Mutations in a minibinder against elongation factor Tu

The target is elongation factor Tu from Pseudomonas.

Target sequence: MMIIALLLDGTPRNGVERGQVLAKPGTINAYSRFEAQIYLIPHEEGGRLSPIHEGWKSQFFFRTLDVTGTCELSSRVQMVEPGQHATVTVTLIAPIAMQPELRFAIREAGRTVGAGVVTRPLS

Starting binder sequence: RNFAKIRLRTPDSILDFDPNEDDQALPDLEELGDNRYRLLLFAKASEISADVTEATVEWLDEDGNVIDSTEATSITVVEL

Computed backbone of the complex, before any changes:
């Protein structure tokens, strides 16, 4: 999985807007806890100034909505610096339909600070 | 006015992204201040090399017409 981060100078000329997002019906189970690989955007590219630590709370943007969640780091990892990637376990406050390879953004105060991909839904 | 597709033109290839695919939706173009914007896209490792550093972005309508575009801009490709 490749994340492509672009930092654009200037606004699109005519203010483009995304069309309506339609959810497809399917047999995807809902989970509130999952393993993921995440990437934190470097500060110089608009991300965080400081690292994240165990128990970090953030908004996880799936499809069209933010859901608050808490990150668990591996017991061998004290922190994740901006510009690094890591495997984490996330616990959301509400369940989300998901499967492996589902993509998401990580946001704080309406600002994207990272991105990730679900590797294993748990519960 | 409404776009249906984002197209990334790299020196080696053209990648298309459908923001309305259920599992591929990400936040729209994010304003960062100082007339700067953030766009995040996801691709398979077979679709783009981590060595790619530059691209043009196009927004296409549902008929495939380009409704807006960027000049060539720096990109960061990160392998997860």
């Amino acid at each position: 999985m490749m994340i492509i981060a672009l930092l654009l100078d200037g606004t699109p000329r005519n203010g483009v807007e995304r069309g309506q997002v339609l959810a497809k019906p399917g047999t995807i189970n809902a989970y509130s806890r999952f393993e993921a690989q995440i990437y934190l955007i470097p500060h110089e590219e608009g991300g965080r100034l400081s690292p994240i630590h165990e128990g970090w709370k953030s908004q996880f943007f799936f499809r069209t909505l933010d859901v608050t969640g808490t990150c668990e780091l591996s017991s061998r990892v004290q922190m994740v610096e901006p510009g690094q990637h890591a495997t984490v376990t996330v616990t959301l406050i509400a369940p989300i339909a998901m499967q492996p390879e589902l993509r998401f953004a990580i946001r704080e105060a309406g600002r994207t600070v990272g991105a990730g991909v679900v590797t294993r839904p748990l519960s | 006015r409404n776009f249906a597709k984002i197209r990334l033109r790299t020196p080696d290839s053209i990648l298309d992204f459908d923001p309305n695919e259920d599992d591929q939706a990400l936040p729209d173009l994010e304003e960062l201040g100082d007339n700067r914007y953030r766009l995040l896209l996801f691709a398979k490792a077979s679709e783009i090399s981590a060595d790619v550093t530059e691209a043009t972005v196009e927004w296409l309508d549902e008929d495939g017409n380009v409704i807006d575009s960027t000049e060539a801009t720096s990109i960061t490709v990160v392998e997860l």

Every structure and outcome here is computed, so the verdicts reflect predictions about the interface and not measurements of affinity.

Does the binder mutation L80S disrupt association with the target?

Prediction: Yes, association is disrupted relative to the starting design, which remains the baseline. Binder L80 ends strand 7, pairing its backbone with target M1 and resting its side chain against target I3 and H85. The mutant cannot be placed reliably on the target. A likely reason is that small, polar serine cannot cover this patch as leucine does.

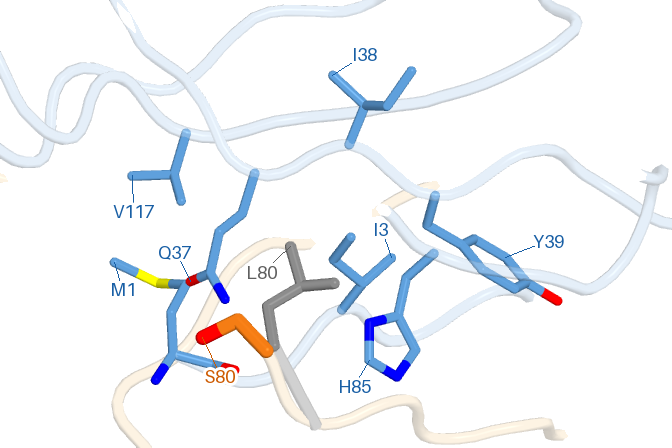
L80S laid onto the baseline pose near target M1, I3 and H85, with the old side chain gray, the new one orange and target residues blue. Throughout, dashed lines are the polar contacts of just the one model drawn; the text follows the consensus of the predictions, so the two can differ.

Claim: the E30D/L40S mutant and the baseline bind the target about equally. True or false?

Prediction: False; the mutant is expected to bind worse. Binder E30, in strand 3, touches target R111 and hydrogen-bonds to T112, while binder L40, in strand 4, meets target A5 and I41. No dependable pose emerges for the mutant. Aspartate shortens the reach and serine removes hydrophobic surface, so either could contribute.

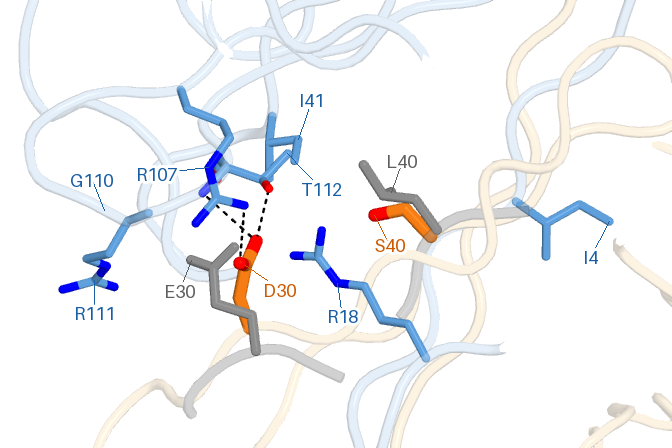
E30D and L40S with target I41, R111 and T112.

How would you characterise the binding outcome of L26M with F42A?

Prediction: Impaired binding. Binder loop residue L26 lies against target F104, and binder F42, in strand 4, contacts target M1, I3, R103, A115 and G116. The mutant's placement is uncertain. Removing such a well-surrounded ring plausibly leaves a cavity, although this pair does not isolate that effect.

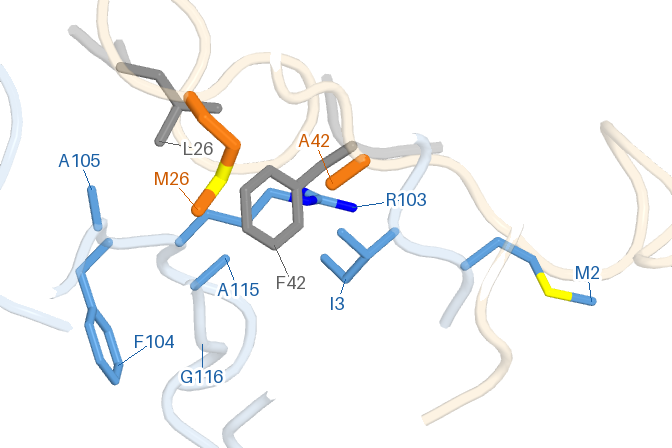
L26M and F42A with target I3, R103, F104 and A115.

Up, down, or flat: binding after E30F with L39I?

Prediction: Flat. Binder F30 still lies against target R111 and T112 but gives up glutamate's hydrogen bonds. In strand 4, binder I39 keeps the backbone pairing and packing with target L6 and also reaches target L8. The lost hydrogen bonds may be dispensable, or new packing may offset them. Neither mutation is kept.

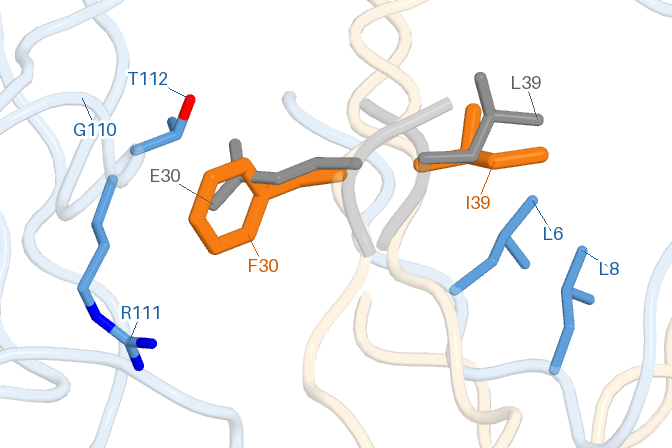
E30F and L39I with target L6, L8, R111 and T112.

Does D68L disrupt the binder's association with the target?

Prediction: No, association is essentially unaffected, and the baseline stands. Binder D68, in strand 6, touches target P12, R13 and V16 and hydrogen-bonds to the backbone of R13 and N14. Leucine retains only the P12 and V16 contacts. Its hydrophobic surface may suit those residues well enough to compensate.

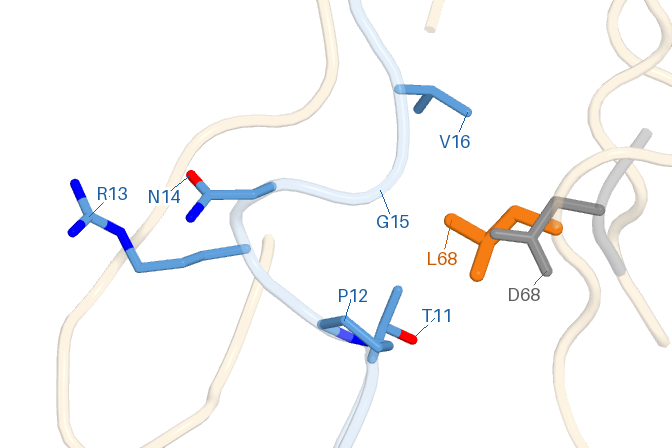
D68L with target P12, R13, N14 and V16.

Claim: the V77I mutant and the baseline bind the target about equally. True or false?

Prediction: False; the mutant is expected to bind far better and becomes the baseline. In binder strand 7, valine and isoleucine both contact target M2 and I4, so the extra carbon probably fills this hydrophobic space more fully. The model also shifts elsewhere: binder L8 reaches target L6 and binder D28 hydrogen-bonds to target T112, while binder R1 and F3 release target E17.

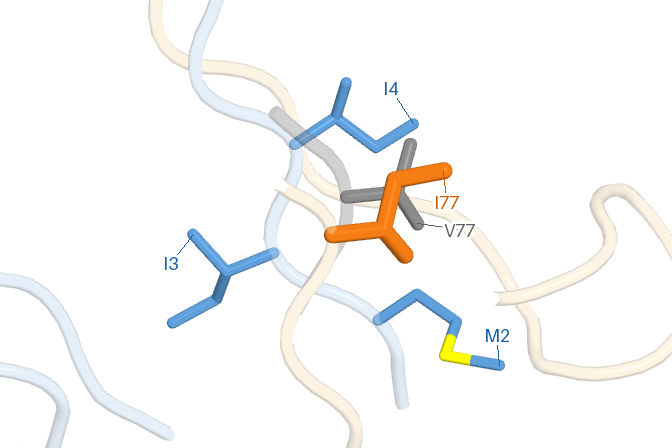
V77I with target M2, I3 and I4.

How would you characterise the binding outcome of E30M?

Prediction: Unchanged binding, so E30 stays. In this baseline, binder E30 forms a salt bridge with target R111 and a hydrogen bond to the T112 backbone. Methionine loses both but lies against target G46 and R111. As with phenylalanine earlier, packing seems able to stand in for charge here.

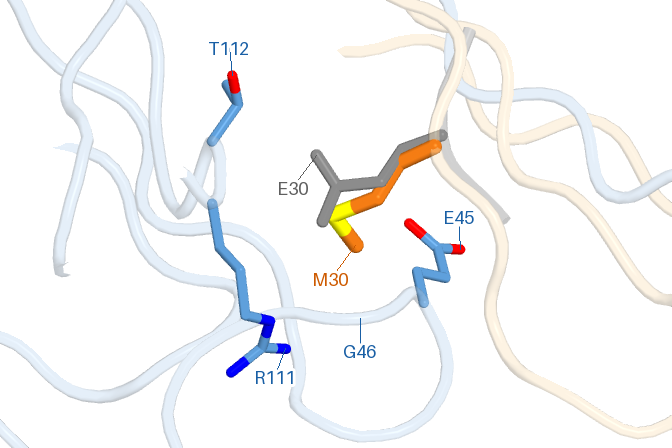
E30M with target G46, R111 and T112.

Up, down, or flat: binding after L80H?

Prediction: Down, sharply. Binder L80 now sits among target I3, Q37, H85 and V117, and with histidine the complex has no trustworthy arrangement. Since both serine and the larger, polar histidine do worse, this site appears to need leucine's shape and hydrophobicity more than bulk alone.

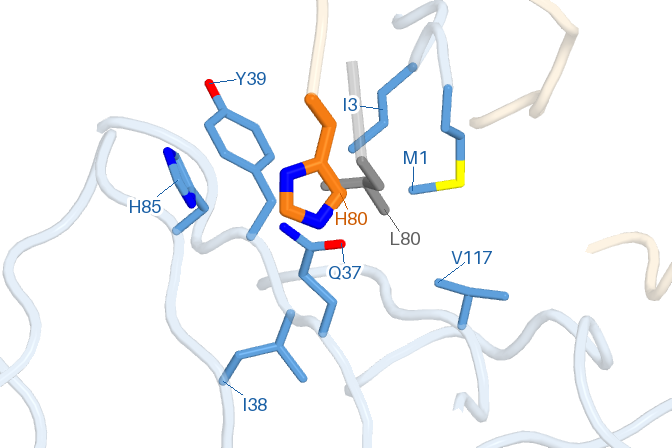
L80H with target I3, Q37, H85 and V117.

Does L41D disrupt the binder's association with the target?

Prediction: Yes, association is severely disrupted. Binder position 41, in strand 4, keeps its backbone pairing with target I4, but binder I77 loses contact with I4, and binder W59 with target T11 and P12. A carboxylate near the hydrophobic target I4 and L6 is probably costly to bury and may unsettle the binder's own packing.

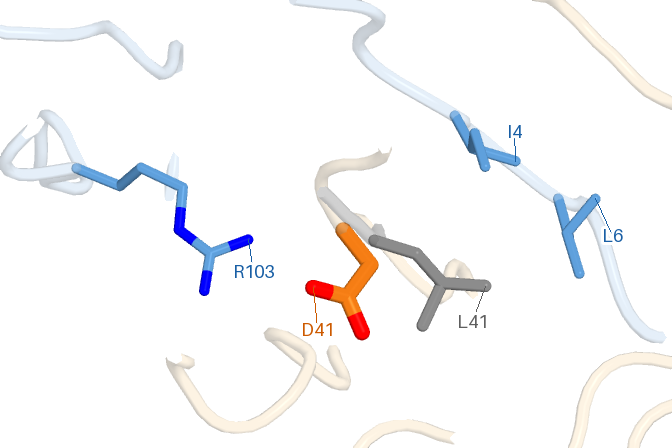
L41D with target I4, L6 and R103.

Claim: the I14V/E79P mutant and the baseline bind the target about equally. True or false?

Prediction: True, about equally, and neither mutation is kept. Binder position 14, in strand 2, has no lasting target contact before or after. In strand 7, binder P79 touches target M2 as glutamate does, which suggests that this contact needs no charge.

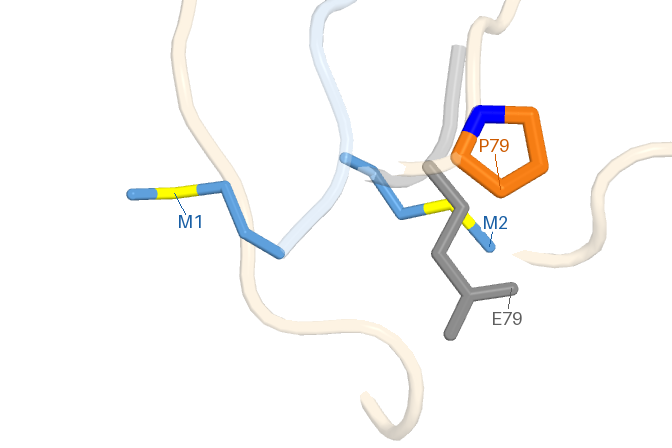
E79P with target M1 and M2.

How would you characterise the binding outcome of Y37S with V57L?

Prediction: Greatly impaired binding. Binder Y37, in strand 4, lies across target G10 and T11. Serine keeps the backbone pairing with target L8 but replaces that packing with hydrogen bonds. In strand 5, binder L57 presses against target L6 and L8, which valine only grazes. The new hydrogen bonds may be a poor substitute for the ring, or the larger leucine may crowd the interface.

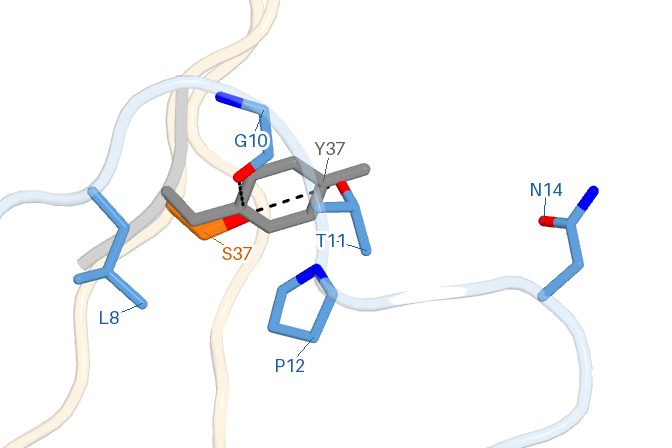
Y37S with target L8, G10 and T11.

Up, down, or flat: binding after L26M with A50E?

Prediction: Up, and both loop mutations join the baseline. Binder L26 has no persistent target contact in the V77I design, whereas flexible methionine reaches target R103 and F104. Binder E50 settles against target M2, which alanine scarcely reaches. Either longer side chain could supply the gain. The result also makes F42A the likelier cause of the earlier L26M/F42A loss, though the baselines differ.

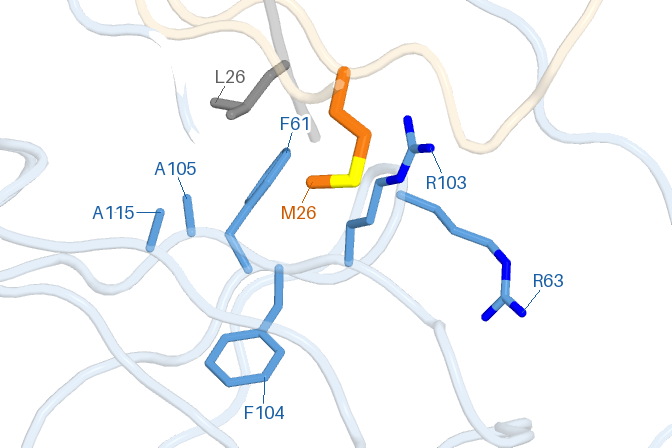
L26M with target F61, R103 and F104.

Does M26I with L41T disrupt the binder's association with the target?

Prediction: Yes, association is disrupted. Binder I26 holds on to target R103 but loses F104, and binder Q24 loses a backbone hydrogen bond to target R103. Binder T41 keeps its backbone pairing with target I4 and adds packing there. Isoleucine's shorter reach and threonine's hydroxyl in hydrophobic surroundings are both plausible costs.

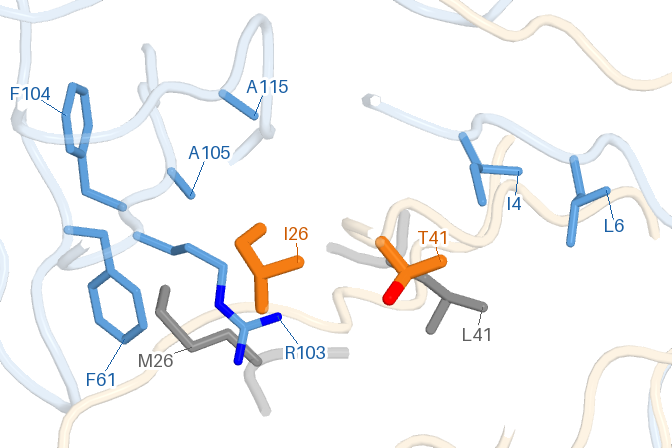
M26I and L41T with target I4, L6, R103 and F104.

Claim: the F3Y mutant and the baseline bind the target about equally. True or false?

Prediction: True, about equally, so F3 stays. This binder loop residue contacts target V16, E17 and R18 and pairs its backbone with E17 and G19. Tyrosine keeps only the V16 contact, suggesting that the others contribute little.

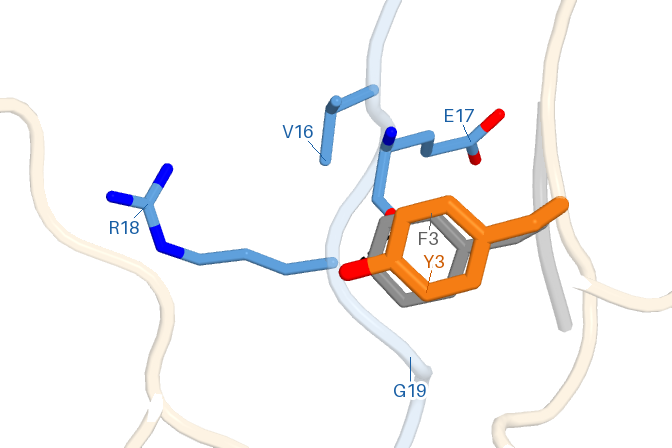
F3Y with target V16, E17, R18 and G19.

How would you characterise the binding outcome of P19V with R38H?

Prediction: Greatly impaired binding. Binder R38, in strand 4, runs along target L7, I41 and E45 and hydrogen-bonds to the backbones of E45 and T112. Histidine retains only I41, probably because it lacks arginine's reach and array of donors. Binder loop position 19 also loses contact with target V21, so the cost cannot be assigned to R38H alone.

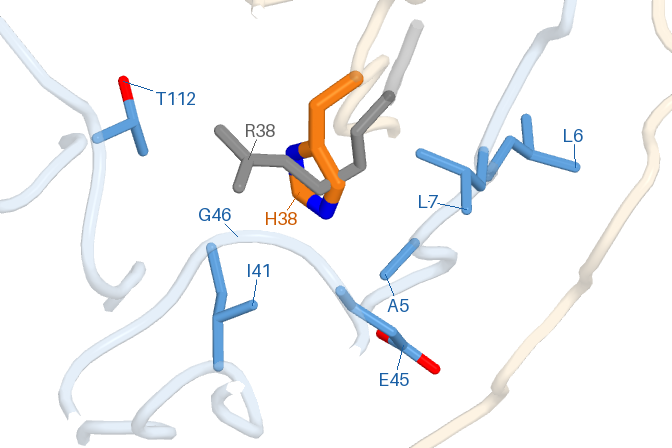
R38H with target L7, I41, E45 and T112.

Up, down, or flat: binding after F3N with Y37M?

Prediction: Down, by a wide margin. Binder N3 only brushes the target loop from E17 to Q20, losing phenylalanine's packing and backbone pairing. Binder M37 still pairs with target L8 and touches T11 but loses G10. Both mutants lacking Y37 fare badly, which hints that its ring matters, although each carries a second mutation.

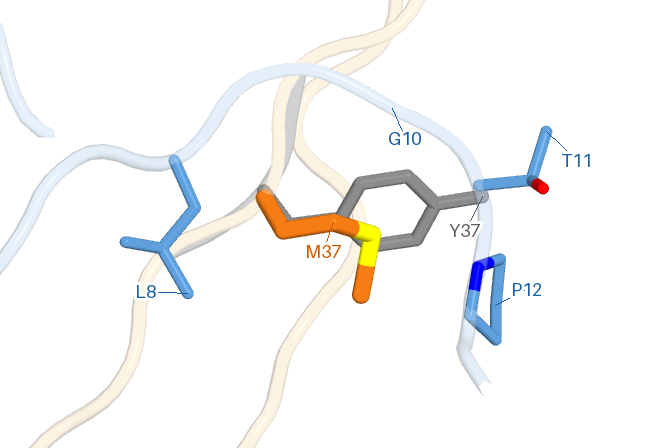
Y37M with target L8, G10 and T11.

Does S13A with F17Y disrupt the binder's association with the target?

Prediction: No, association is promoted, and both strand 2 mutations enter the baseline. Binder S13, A13 and F17 make no consistent target contact, and Y17 only skims target I4. Elsewhere, binder F3 moves from target E17 and R18 to P12 and G15. Contacts at the mutated positions do not explain the gain, which may be indirect.

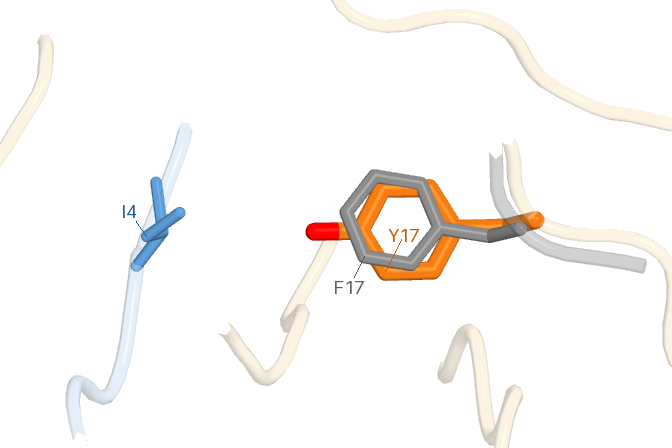
F17Y with target I4.

Claim: the L40E/A43F mutant and the baseline bind the target about equally. True or false?

Prediction: False; the mutant is expected to bind far worse. In strand 4, binder L40 covers target I3 and A5, and binder A43 pairs its backbone with target M2. The mutant finds no convincing position on the target. A charge against hydrophobic residues, or a bulky ring where the strands run close together, could disturb the pairing.

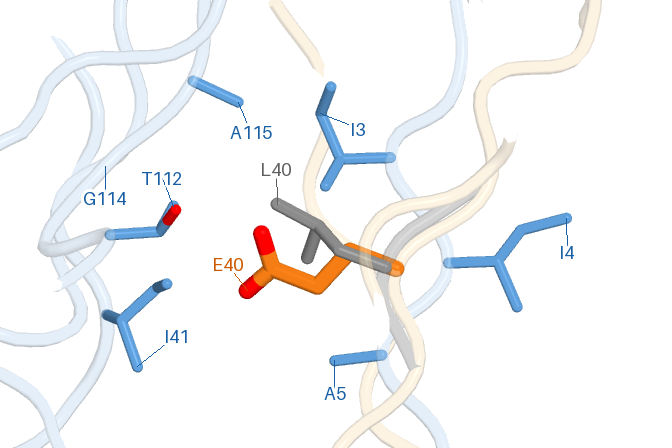
L40E laid onto the baseline pose near target I3, A5 and I41.

How would you characterise the binding outcome of W59F with A72E?

Prediction: Greatly impaired binding. Binder W59, in strand 5, spans target L8, T11 and P12, while the smaller phenylalanine reaches only P12. Binder loop residue A72 touches target L6, a contact that glutamate does not maintain. Reduced aromatic coverage and a charge beside a hydrophobic residue may each play a part.

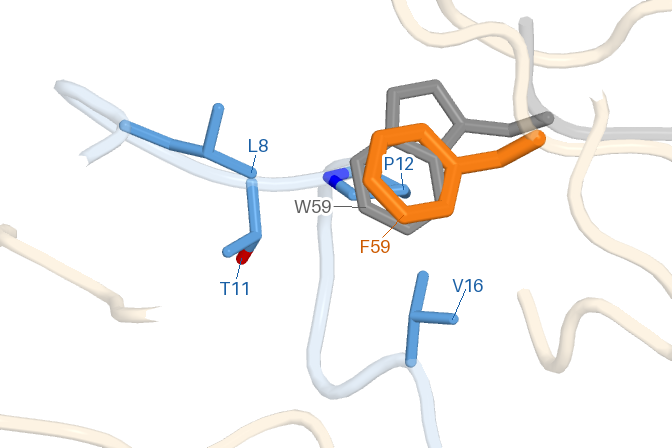
W59F with target L8, T11 and P12.

The best design overall carries S13A, F17Y, L26M, A50E and V77I, and is predicted to bind far better than the starting design.

Final binder sequence: RNFAKIRLRTPDAILDYDPNEDDQAMPDLEELGDNRYRLLLFAKASEISEDVTEATVEWLDEDGNVIDSTEATSITIVEL

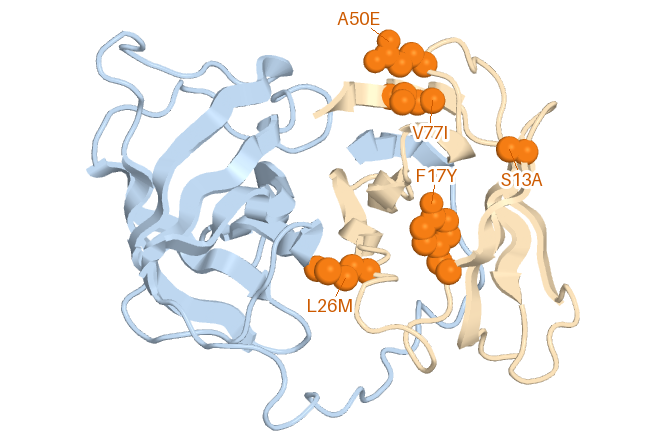
The final complex, with the target pale blue, the binder pale orange and the side chains that differ from the start as orange spheres.

The predictions favor a binder whose strands 4 and 7 pair their backbones with the target's hydrophobic M1 to L8 strand and cover it with well-fitted nonpolar side chains. Single mutations give the clearest guidance: isoleucine at binder position 77 against target M2 and I4, leucine at 80 against target I3 and H85, and leucine in preference to aspartate at 41.

Paired mutations give more tentative support to large aromatic side chains at binder positions 37, 42 and 59, leucine at 40, arginine at 38 to reach the target backbone, and methionine at 26 against target R103 and F104. The gains from L26M with A50E, and from S13A with F17Y, belong to the pairs. Binder positions 30, 68 and 79 accept the nonpolar replacements tried.

The designs that the predictions favor avoid polar or charged replacements at binder positions 40, 41 and 80, and avoid shrinking the large side chains that carry the interface.